Designing a minibinder for a bacterial PEP-CTERM protein

The target is a bacterial PEP-CTERM protein-sorting domain-containing protein: MRKKMKMKLMTGVATLAMALVAPMAFGQILNGSFEAGTGADADSWTRFGNAFREANTPNGSFARTGTHSMKQFGNFSGGFNVTGAFQNFAISTGETVSASVWAQTLAADRMSGDNSALLKLVYFDANNVEVTSAESNRIDATTTPDTYIELTASLGPAASNVAYGQLLLLHLQPAVAGGSVFFDDVSLDVEAVPEPATMAVLGLAAAAALRKRRQK

The starting minibinder is: SVEARIAAVRDYLRATLRQYSDPGSEFGQDAARLLAMLEAGDPDLLDAMEAVIEKHRDDPDALTGGEHLAAHRANYLRVLEARRRQQQQQ

The predicted pose of the binder on its target:
Amino acid sequence: MRKKMKMKLMTGVATLAMALVAPMAFGQILNGSFEAGTGADADSWTRFGNAFREANTPNGSFARTGTHSMKQFGNFSGGFNVTGAFQNFAISTGETVSASVWAQTLAADRMSGDNSALLKLVYFDANNVEVTSAESNRIDATTTPDTYIELTASLGPAASNVAYGQLLLLHLQPAVAGGSVFFDDVSLDVEAVPEPATMAVLGLAAAAALRKRRQK
Amino acid sequence: SVEARIAAVRDYLRATLRQYSDPGSEFGQDAARLLAMLEAGDPDLLDAMEAVIEKHRDDPDALTGGEHLAAHRANYLRVLEARRRQQQQQ
């Protein structure tokens, strides 16, 4: 049962957006620096597991910028478990997305064993079913501690059945190893696919034809 | 093993209590006291963690720290429950 729940939780991270019907901000993600919020709650982010908007303390300046970051760690269930936070973003047919986040593991609280953390992008259809996804490079126990590294991911042009996208920050604990990840400075860029000059001319001609039809 | 899980949970709790230990705040002083209890193997540690969580529940400057303690306490109880079940099956 726990393996089934963990596999469904991994799929359920993508499906969790269906159950929570979160409002979308126009354009981009919000609060990527985690500075806005109350206690462990970061404004505009939906958390699950042991995910915390983390303040710097007198014992450490954990944030890459400002005074807050997003800390995540596992639940020590003995089986595979996932902690995370996510935002939905608007995306239209044909647009692409790229995203990045900075992540570190502290020497004093180092990710160990087979633990890892990553950024994930997902396209969802109107029924909140995953259409496609991409994962970034990972931070893990081999990563130099006390040093922020950049995690990046991208998705190609959204198919016509894509209704929205989701950006997730995830911590994976496959077993019992400890240690946390700190995320900071999330960015997301949604852009139209650049058109060759020929395709741009065809697009303008098609738009003009559609405007004529609407005027009739 | 369950004993390895308990050791890992304790090591991680130690790291968090060091992160929050601070003579300059009441929550930081409570974190330092919990750290001393952890190092001493004090059997009342989990009850003391709950008391610290409850003491600071309305303190806006301790909200994140309190949530951390609650998560660590839940992790620790989970692994202790697993050990108890294993011992009952022997």

All structures and binding effects described here are computed predictions, not laboratory measurements.

Q: The starting design is the first reference, meaning the best design so far. Its Ala8, in helix 1, rests against target Phe76. Is the A8F variant predicted to bind more tightly or more loosely?

A: More loosely. Phe8 keeps Phe76 and reaches target Val176 and Ala177, while binder Tyr12 loses touch with target Gly179. The ring may be bulky enough to unsettle the neighbouring fit.

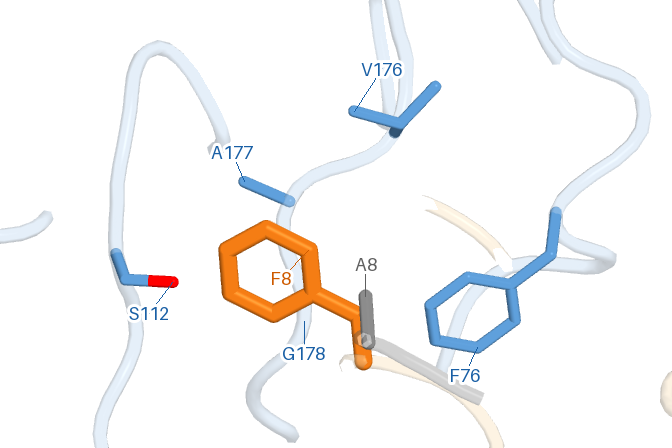
A8F beside target Phe76, Val176 and Ala177, with the old side chain gray, the new one orange and target residues blue. The close-ups each come from a single predicted structure, whose polar contacts are dashed; the discussion ignores those that don't recur across predictions.

Q: Binder Arg18, in helix 1, hydrogen-bonds through its backbone to target Asn59. Does R18F reduce the predicted affinity?

A: No, it stays about the same, and the reference stands. Phe18 keeps the backbone bond and leans against Asn59, while binder Gln19 loses hydrogen bonds to target Asn59 and Lys71. A backbone contact probably asks little of the side chain.

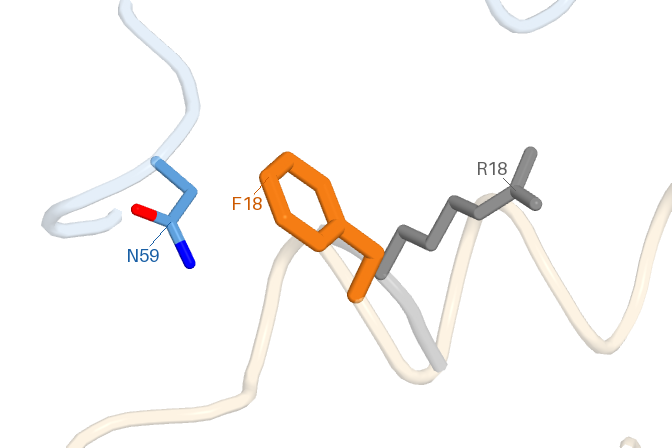
R18F beside target Asn59.

Q: Binder Ser21, in the loop after helix 1, also bonds to target Asn59 through its backbone. Do R18Q and S21R together weaken the modelled interaction?

A: No, it is essentially unaffected, and neither is kept. Both new residues preserve the backbone bonds, which likely explains the tolerance.

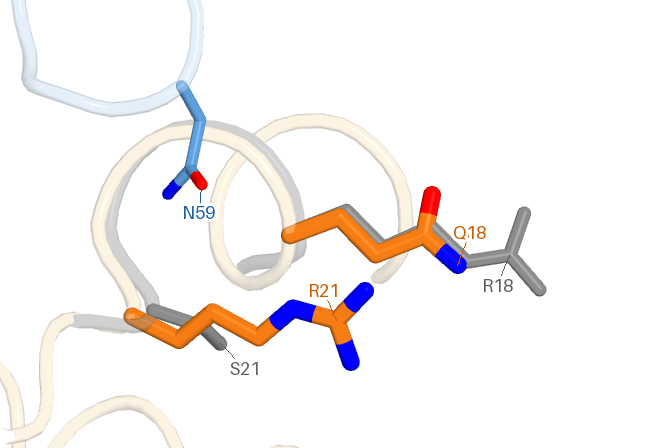
R18Q and S21R beside target Asn59.

Q: Binder Asn75, in helix 4, hydrogen-bonds to the backbone of target Gly74 and touches the target's Asn75 and Phe76. With N75I, plus S21N at the Asn59 contact, is predicted binding tighter or looser?

A: Much looser. The model cannot place this binder with confidence, so there are no new contacts to trust. Isoleucine's side chain cannot hydrogen-bond to Gly74, a plausible cause, but S21N may contribute.

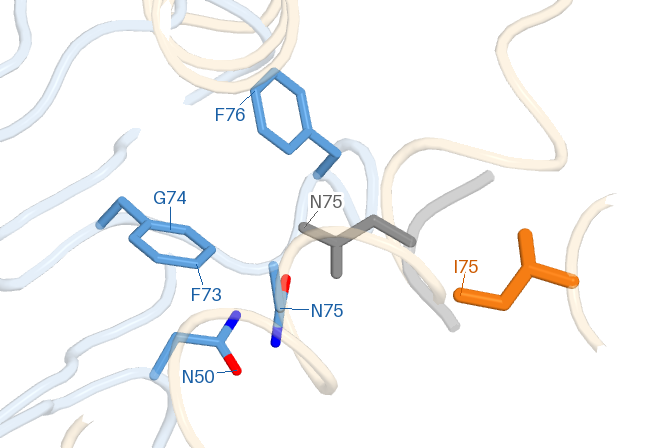
N75I, laid onto the earlier design's pose, near target Gly74, Asn75 and Phe76.

Q: Binder Ala8 touches target Phe76, and Tyr12, a turn along the helix, lies against target Phe73, Phe76, Asp109, Gly179 and Ser180. Do A8N and Y12F reduce the predicted affinity?

A: No, they raise it, and this becomes the reference. Asn8 hydrogen-bonds to the backbone of target Val176, and Phe12 keeps the tyrosine's partners except Ser180. A small amide seems well suited to an exposed loop backbone, though this step cannot divide the credit between the mutations.

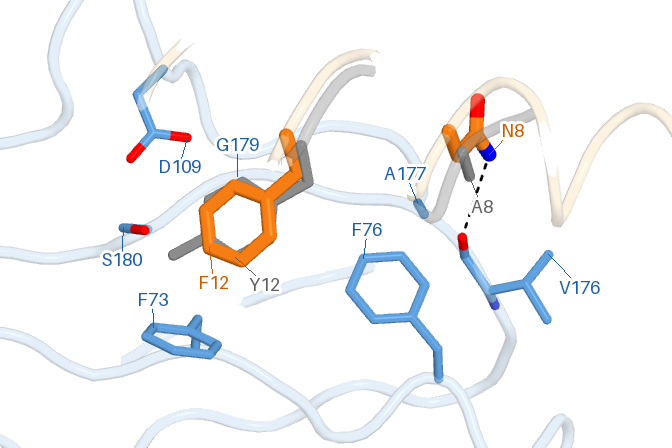
A8N and Y12F among target Phe73, Phe76, Asp109 and Val176.

Q: Binder Arg18 still has its backbone bond to target Asn59. Does R18K weaken the modelled interaction?

A: No, it barely changes, and arginine stays. Lysine preserves both the positive charge and the backbone bond, so the target presumably sees little difference.

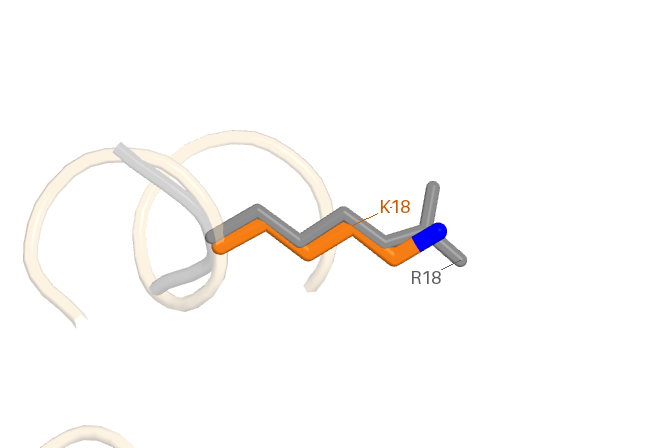
R18K, with no target residue close enough to be drawn.

Q: In helix 1, binder Ala15 touches target Asp109, while Gln19 makes backbone hydrogen bonds with target Thr57 and Asn59 and rests against Phe62. Is the variant with A15M and Q19S predicted to be tighter or looser?

A: Far looser, so it is dropped. Met15 still touches Asp109 and Ser19 keeps the backbone bonds, but the Phe62 contact disappears. Serine may be too short to reach the ring, or methionine too large beside Asp109.

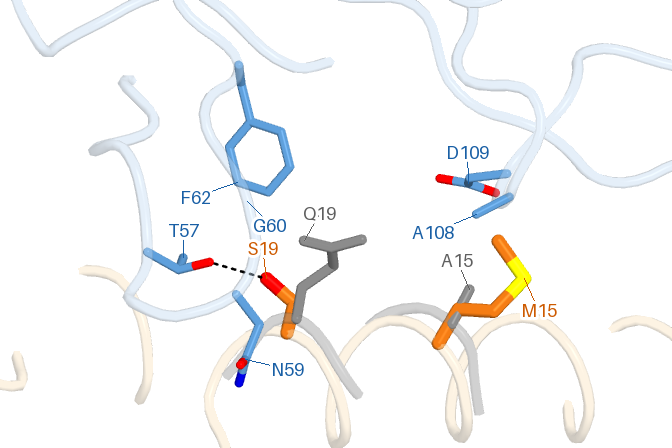
A15M and Q19S near target Thr57, Asn59, Phe62 and Asp109.

Q: In helix 4, binder Leu63 touches target Gly39, and Val79 only grazes target Phe76. Do L63I and V79D reduce the predicted affinity?

A: Yes, sharply, and both are discarded. The mutated positions keep their contacts, but binder Asn75 loses target Gly74 and Phe76, and binder Arg78 loses target Ser77. Despite small gains along helix 1, this end of helix 4 seems to loosen, perhaps because a charge sits poorly near Phe76. L63I cannot be ruled out.

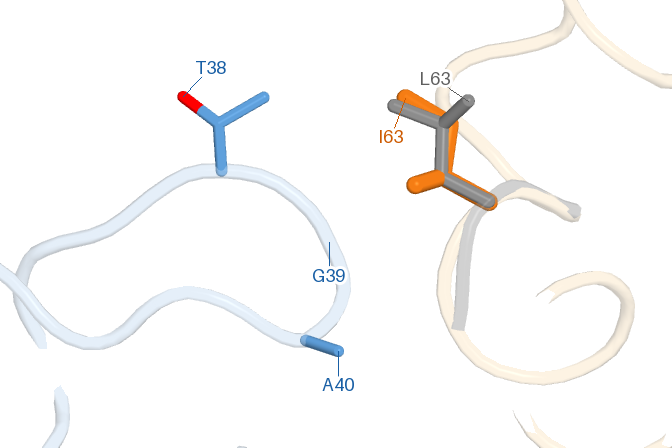
L63I near target Thr38, Gly39 and Ala40.

Q: Binder Gln19 meets target Thr57, Asn59 and Phe62. His68, in helix 4, lies against target Phe52, Lys71 and Phe73 and hydrogen-bonds to Glu54. Do Q19E and H68Q weaken the modelled interaction?

A: No, it tightens, and the pair enters the reference. Glu19 keeps the old contacts and forms a salt bridge with Lys71, despite the like charges of target Glu54 and Asp109 nearby. Gln68 keeps the histidine's partners and adds a hydrogen bond to Lys71. Better pairing with that lysine may explain the gain, but neither mutation is tested alone.

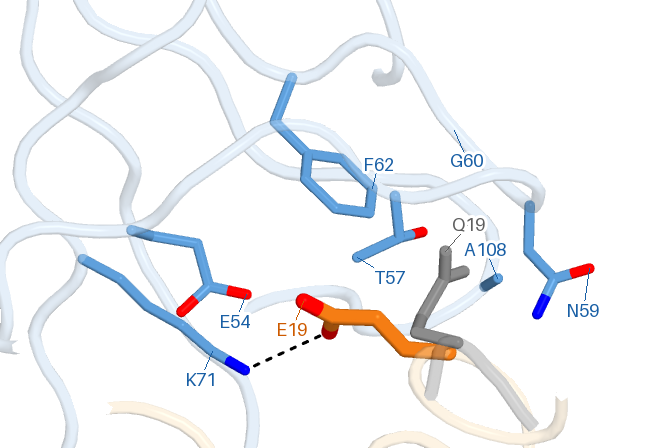
Q19E among target Glu54, Thr57, Asn59, Phe62 and Lys71.

Q: Binder Asn8 bonds to the backbone of target Val176, and Ala15 touches target Asp109. Do N8Y and A15K make the predicted binding tighter or looser?

A: Much looser, leaving the reference in place. Tyr8 loses the hydrogen bond and only skims target Phe76 and Val176. Lys15 bonds to the backbone of target Ala108 instead of pairing with Asp109. Binder Arg5 and Phe12 lose target Gly78 and Gly179 respectively, suggesting that the added bulk shifts helix 1.

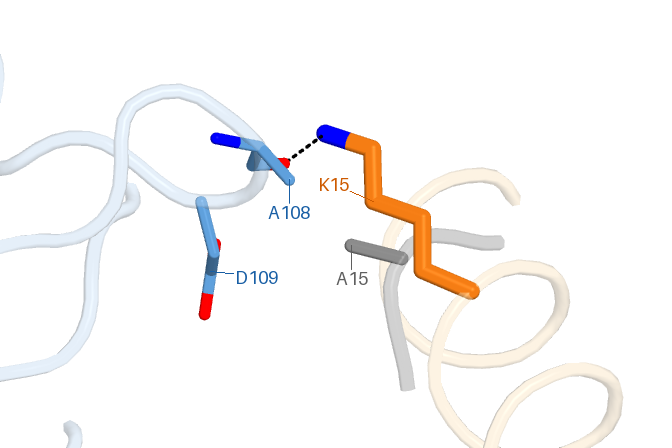
A15K beside target Ala108 and Asp109.

Q: Binder Arg78, in helix 4, hydrogen-bonds to the backbone of target Asn75 and touches Ser77. Does R78Y, together with N8L at the Val176 contact, reduce the predicted affinity?

A: Yes, greatly, and neither is kept. Leu8 still touches target Val176 and Tyr78 still touches Ser77, but both lose their hydrogen bonds to the target backbone. Simple contact appears to be a poor substitute, though either mutation could dominate.

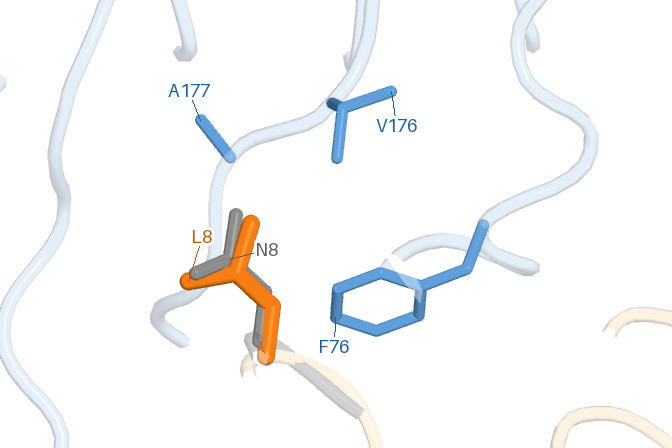
N8L near target Phe76, Val176 and Ala177.

Q: Binder Arg18 bonds to target Asn59, while Glu19 contacts target Thr57, Asn59 and Phe62 and pairs with Lys71. Do R18S and E19N weaken the modelled interaction?

A: No, it is essentially unaffected, and the reference stands. The backbone bonds and the Phe62 contact survive. Asn19 gives up the salt bridge, but escapes the nearby negative charges and adds a hydrogen bond to Thr57. These effects may cancel, so the salt bridge looks dispensable.

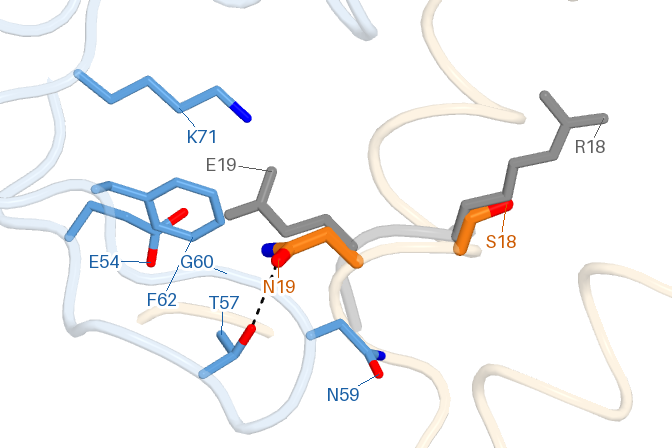
R18S and E19N near target Thr57, Asn59, Phe62 and Lys71.

Q: In helix 4, binder Thr64 hydrogen-bonds to the backbone of target Gly39, Ala40 and Arg53 and touches Glu54. Gln68 bonds to target Glu54 and Lys71 beside Phe52 and Phe73. With T64N and Q68Y, is predicted binding tighter or looser?

A: Far looser, so both are dropped. Asn64 touches Gly39 and Ala40 but makes none of threonine's hydrogen bonds. Tyr68 keeps Lys71 and the aromatic neighbours but loses Glu54. The likely cost is this dismantled polar network, whichever mutation matters more.

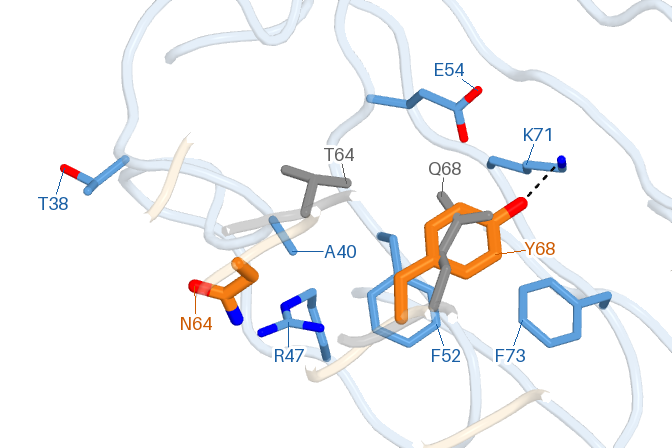
T64N and Q68Y among target Ala40, Phe52, Glu54, Lys71 and Phe73.

Q: Binder Phe12 lies against target Phe73, Phe76, Asp109 and Gly179. Does F12N reduce the predicted affinity?

A: No, it raises it, and Asn12 joins the reference. It gives up Gly179 but still touches both phenylalanines and now hydrogen-bonds to Asp109. Binder Thr16 also gains a bond to target Lys71, and binder His72 reaches Phe73. The smaller amide probably satisfies the aspartate while letting both helices settle against the target.

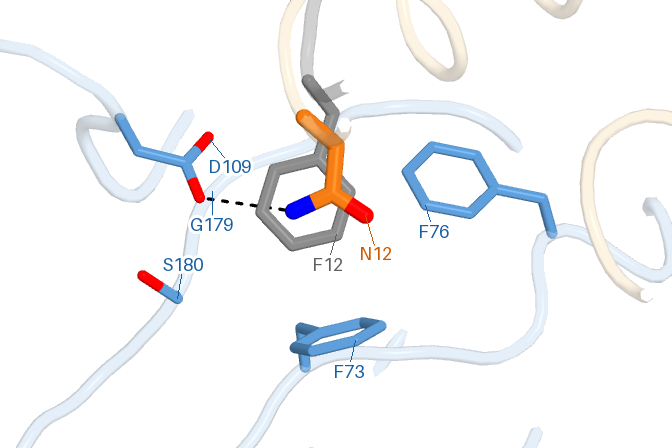
F12N among target Phe73, Phe76, Asp109 and Gly179.

Q: Binder Glu19 forms a salt bridge with target Lys71, and Gln68 hydrogen-bonds to target Lys71 and Glu54. Do E19D and Q68E weaken the modelled interaction?

A: No, it holds about level, and the reference is unchanged. Asp19 keeps its backbone bonds and target Phe62 but loses the salt bridge. Glu68 takes that over, while placing its own negative charge near Glu54. The lysine seems simply to change partners.

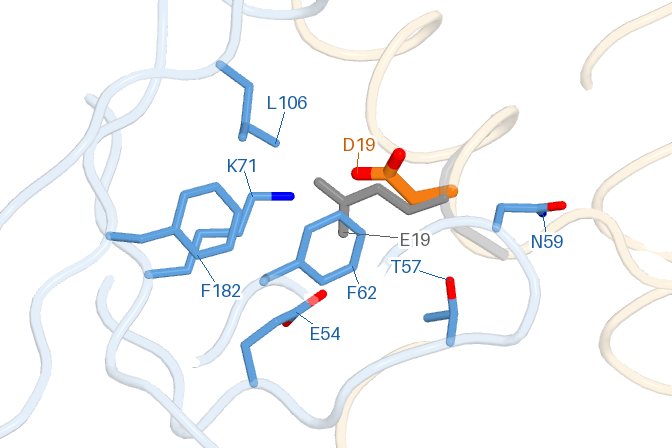
E19D near target Glu54, Thr57, Asn59, Phe62 and Lys71.

Q: Binder Arg5, early in helix 1, hydrogen-bonds to the backbone of target Phe76 and Ser77 and touches Gly78 and Val176. Ser21 has its backbone bond to target Asn59. Are R5Q and S21H together predicted to bind more tightly or more loosely?

A: Neither; predicted affinity roughly matches the reference, which stays. Gln5 keeps Phe76 and Val176 but loses Ser77 and Gly78. His21 retains the backbone bond and adds another hydrogen bond to Asn59. The changes may offset each other, or both may be minor.

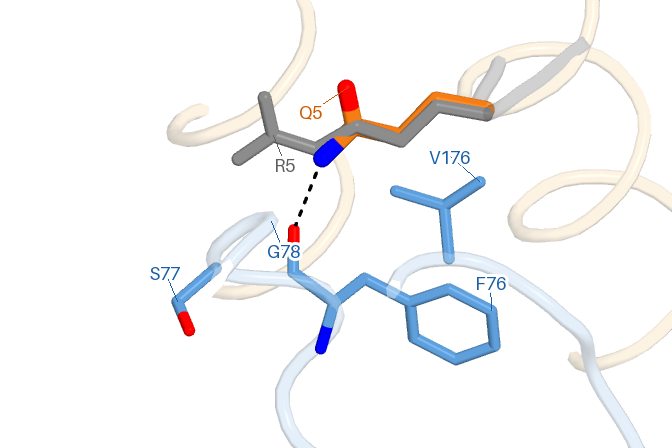
R5Q near target Phe76, Ser77, Gly78 and Val176.

Q: Binder Thr16, in helix 1, hydrogen-bonds to target Lys71, and Arg78 bonds to the backbone of target Asn75 beside Ser77. Do T16I and R78Y reduce the predicted affinity?

A: Yes, by a wide margin, and both are discarded. Ile16 has no hydroxyl and hardly meets the lysine, Tyr78 keeps only Ser77, and binder Asn12 loses target Phe73 and Asp109. The lost hydrogen bonds are the likely cause. R78Y appears in both this and an earlier steep decline, which makes it suspect, though it is never tested alone.

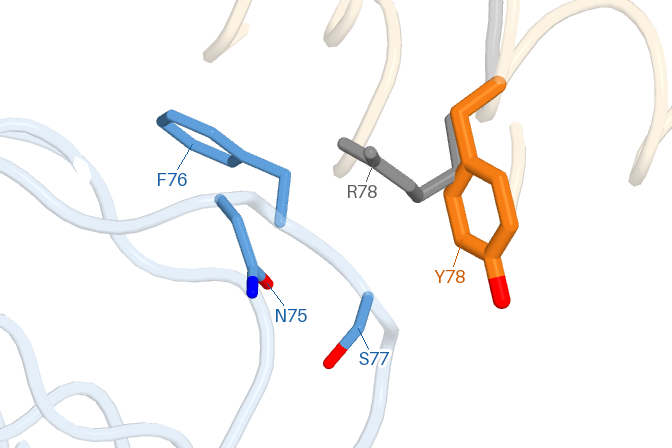
R78Y beside target Asn75, Phe76 and Ser77.

The best design overall is the reference established by F12N. It differs from the start by A8N, Y12N, Q19E and H68Q, has a confidently modelled interface, and is predicted to bind far better.

Its sequence is: SVEARIANVRDNLRATLREYSDPGSEFGQDAARLLAMLEAGDPDLLDAMEAVIEKHRDDPDALTGGEQLAAHRANYLRVLEARRRQQQQQ

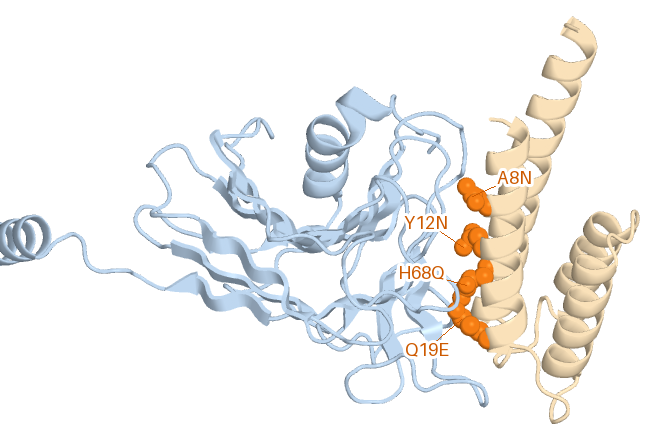
The final complex, with the target pale blue, the binder pale orange and the side chains that differ from the start as orange spheres.

For this target, the predictions favor modest polar side chains that hydrogen-bond while lying against its exposed aromatic rings. On binder helix 1, that means Asn8 for the backbone of target Val176, Asn12 for Asp109 beside Phe73 and Phe76, a small Ala15, and Thr16 for Lys71. Position 19 does well with a polar residue that reaches target Phe62, and glutamate, aspartate and asparagine all serve. On helix 4, the predictions favor Thr64 for the target backbone at Gly39, Ala40 and Arg53, glutamine or glutamate at 68 for Lys71, and Asn75 and Arg78 for the backbone of target Gly74 and Asn75.

Binder positions 18 and 21, which bond through their backbones, accept varied side chains, and glutamine appears tolerable at 5. The predictions disfavor large hydrophobic residues at 8 and, on the less certain evidence of paired mutations, long side chains at 15, serine at 19, aspartate at 79, and changes that sacrifice the hydrogen bonds at 16, 64, 75 or 78.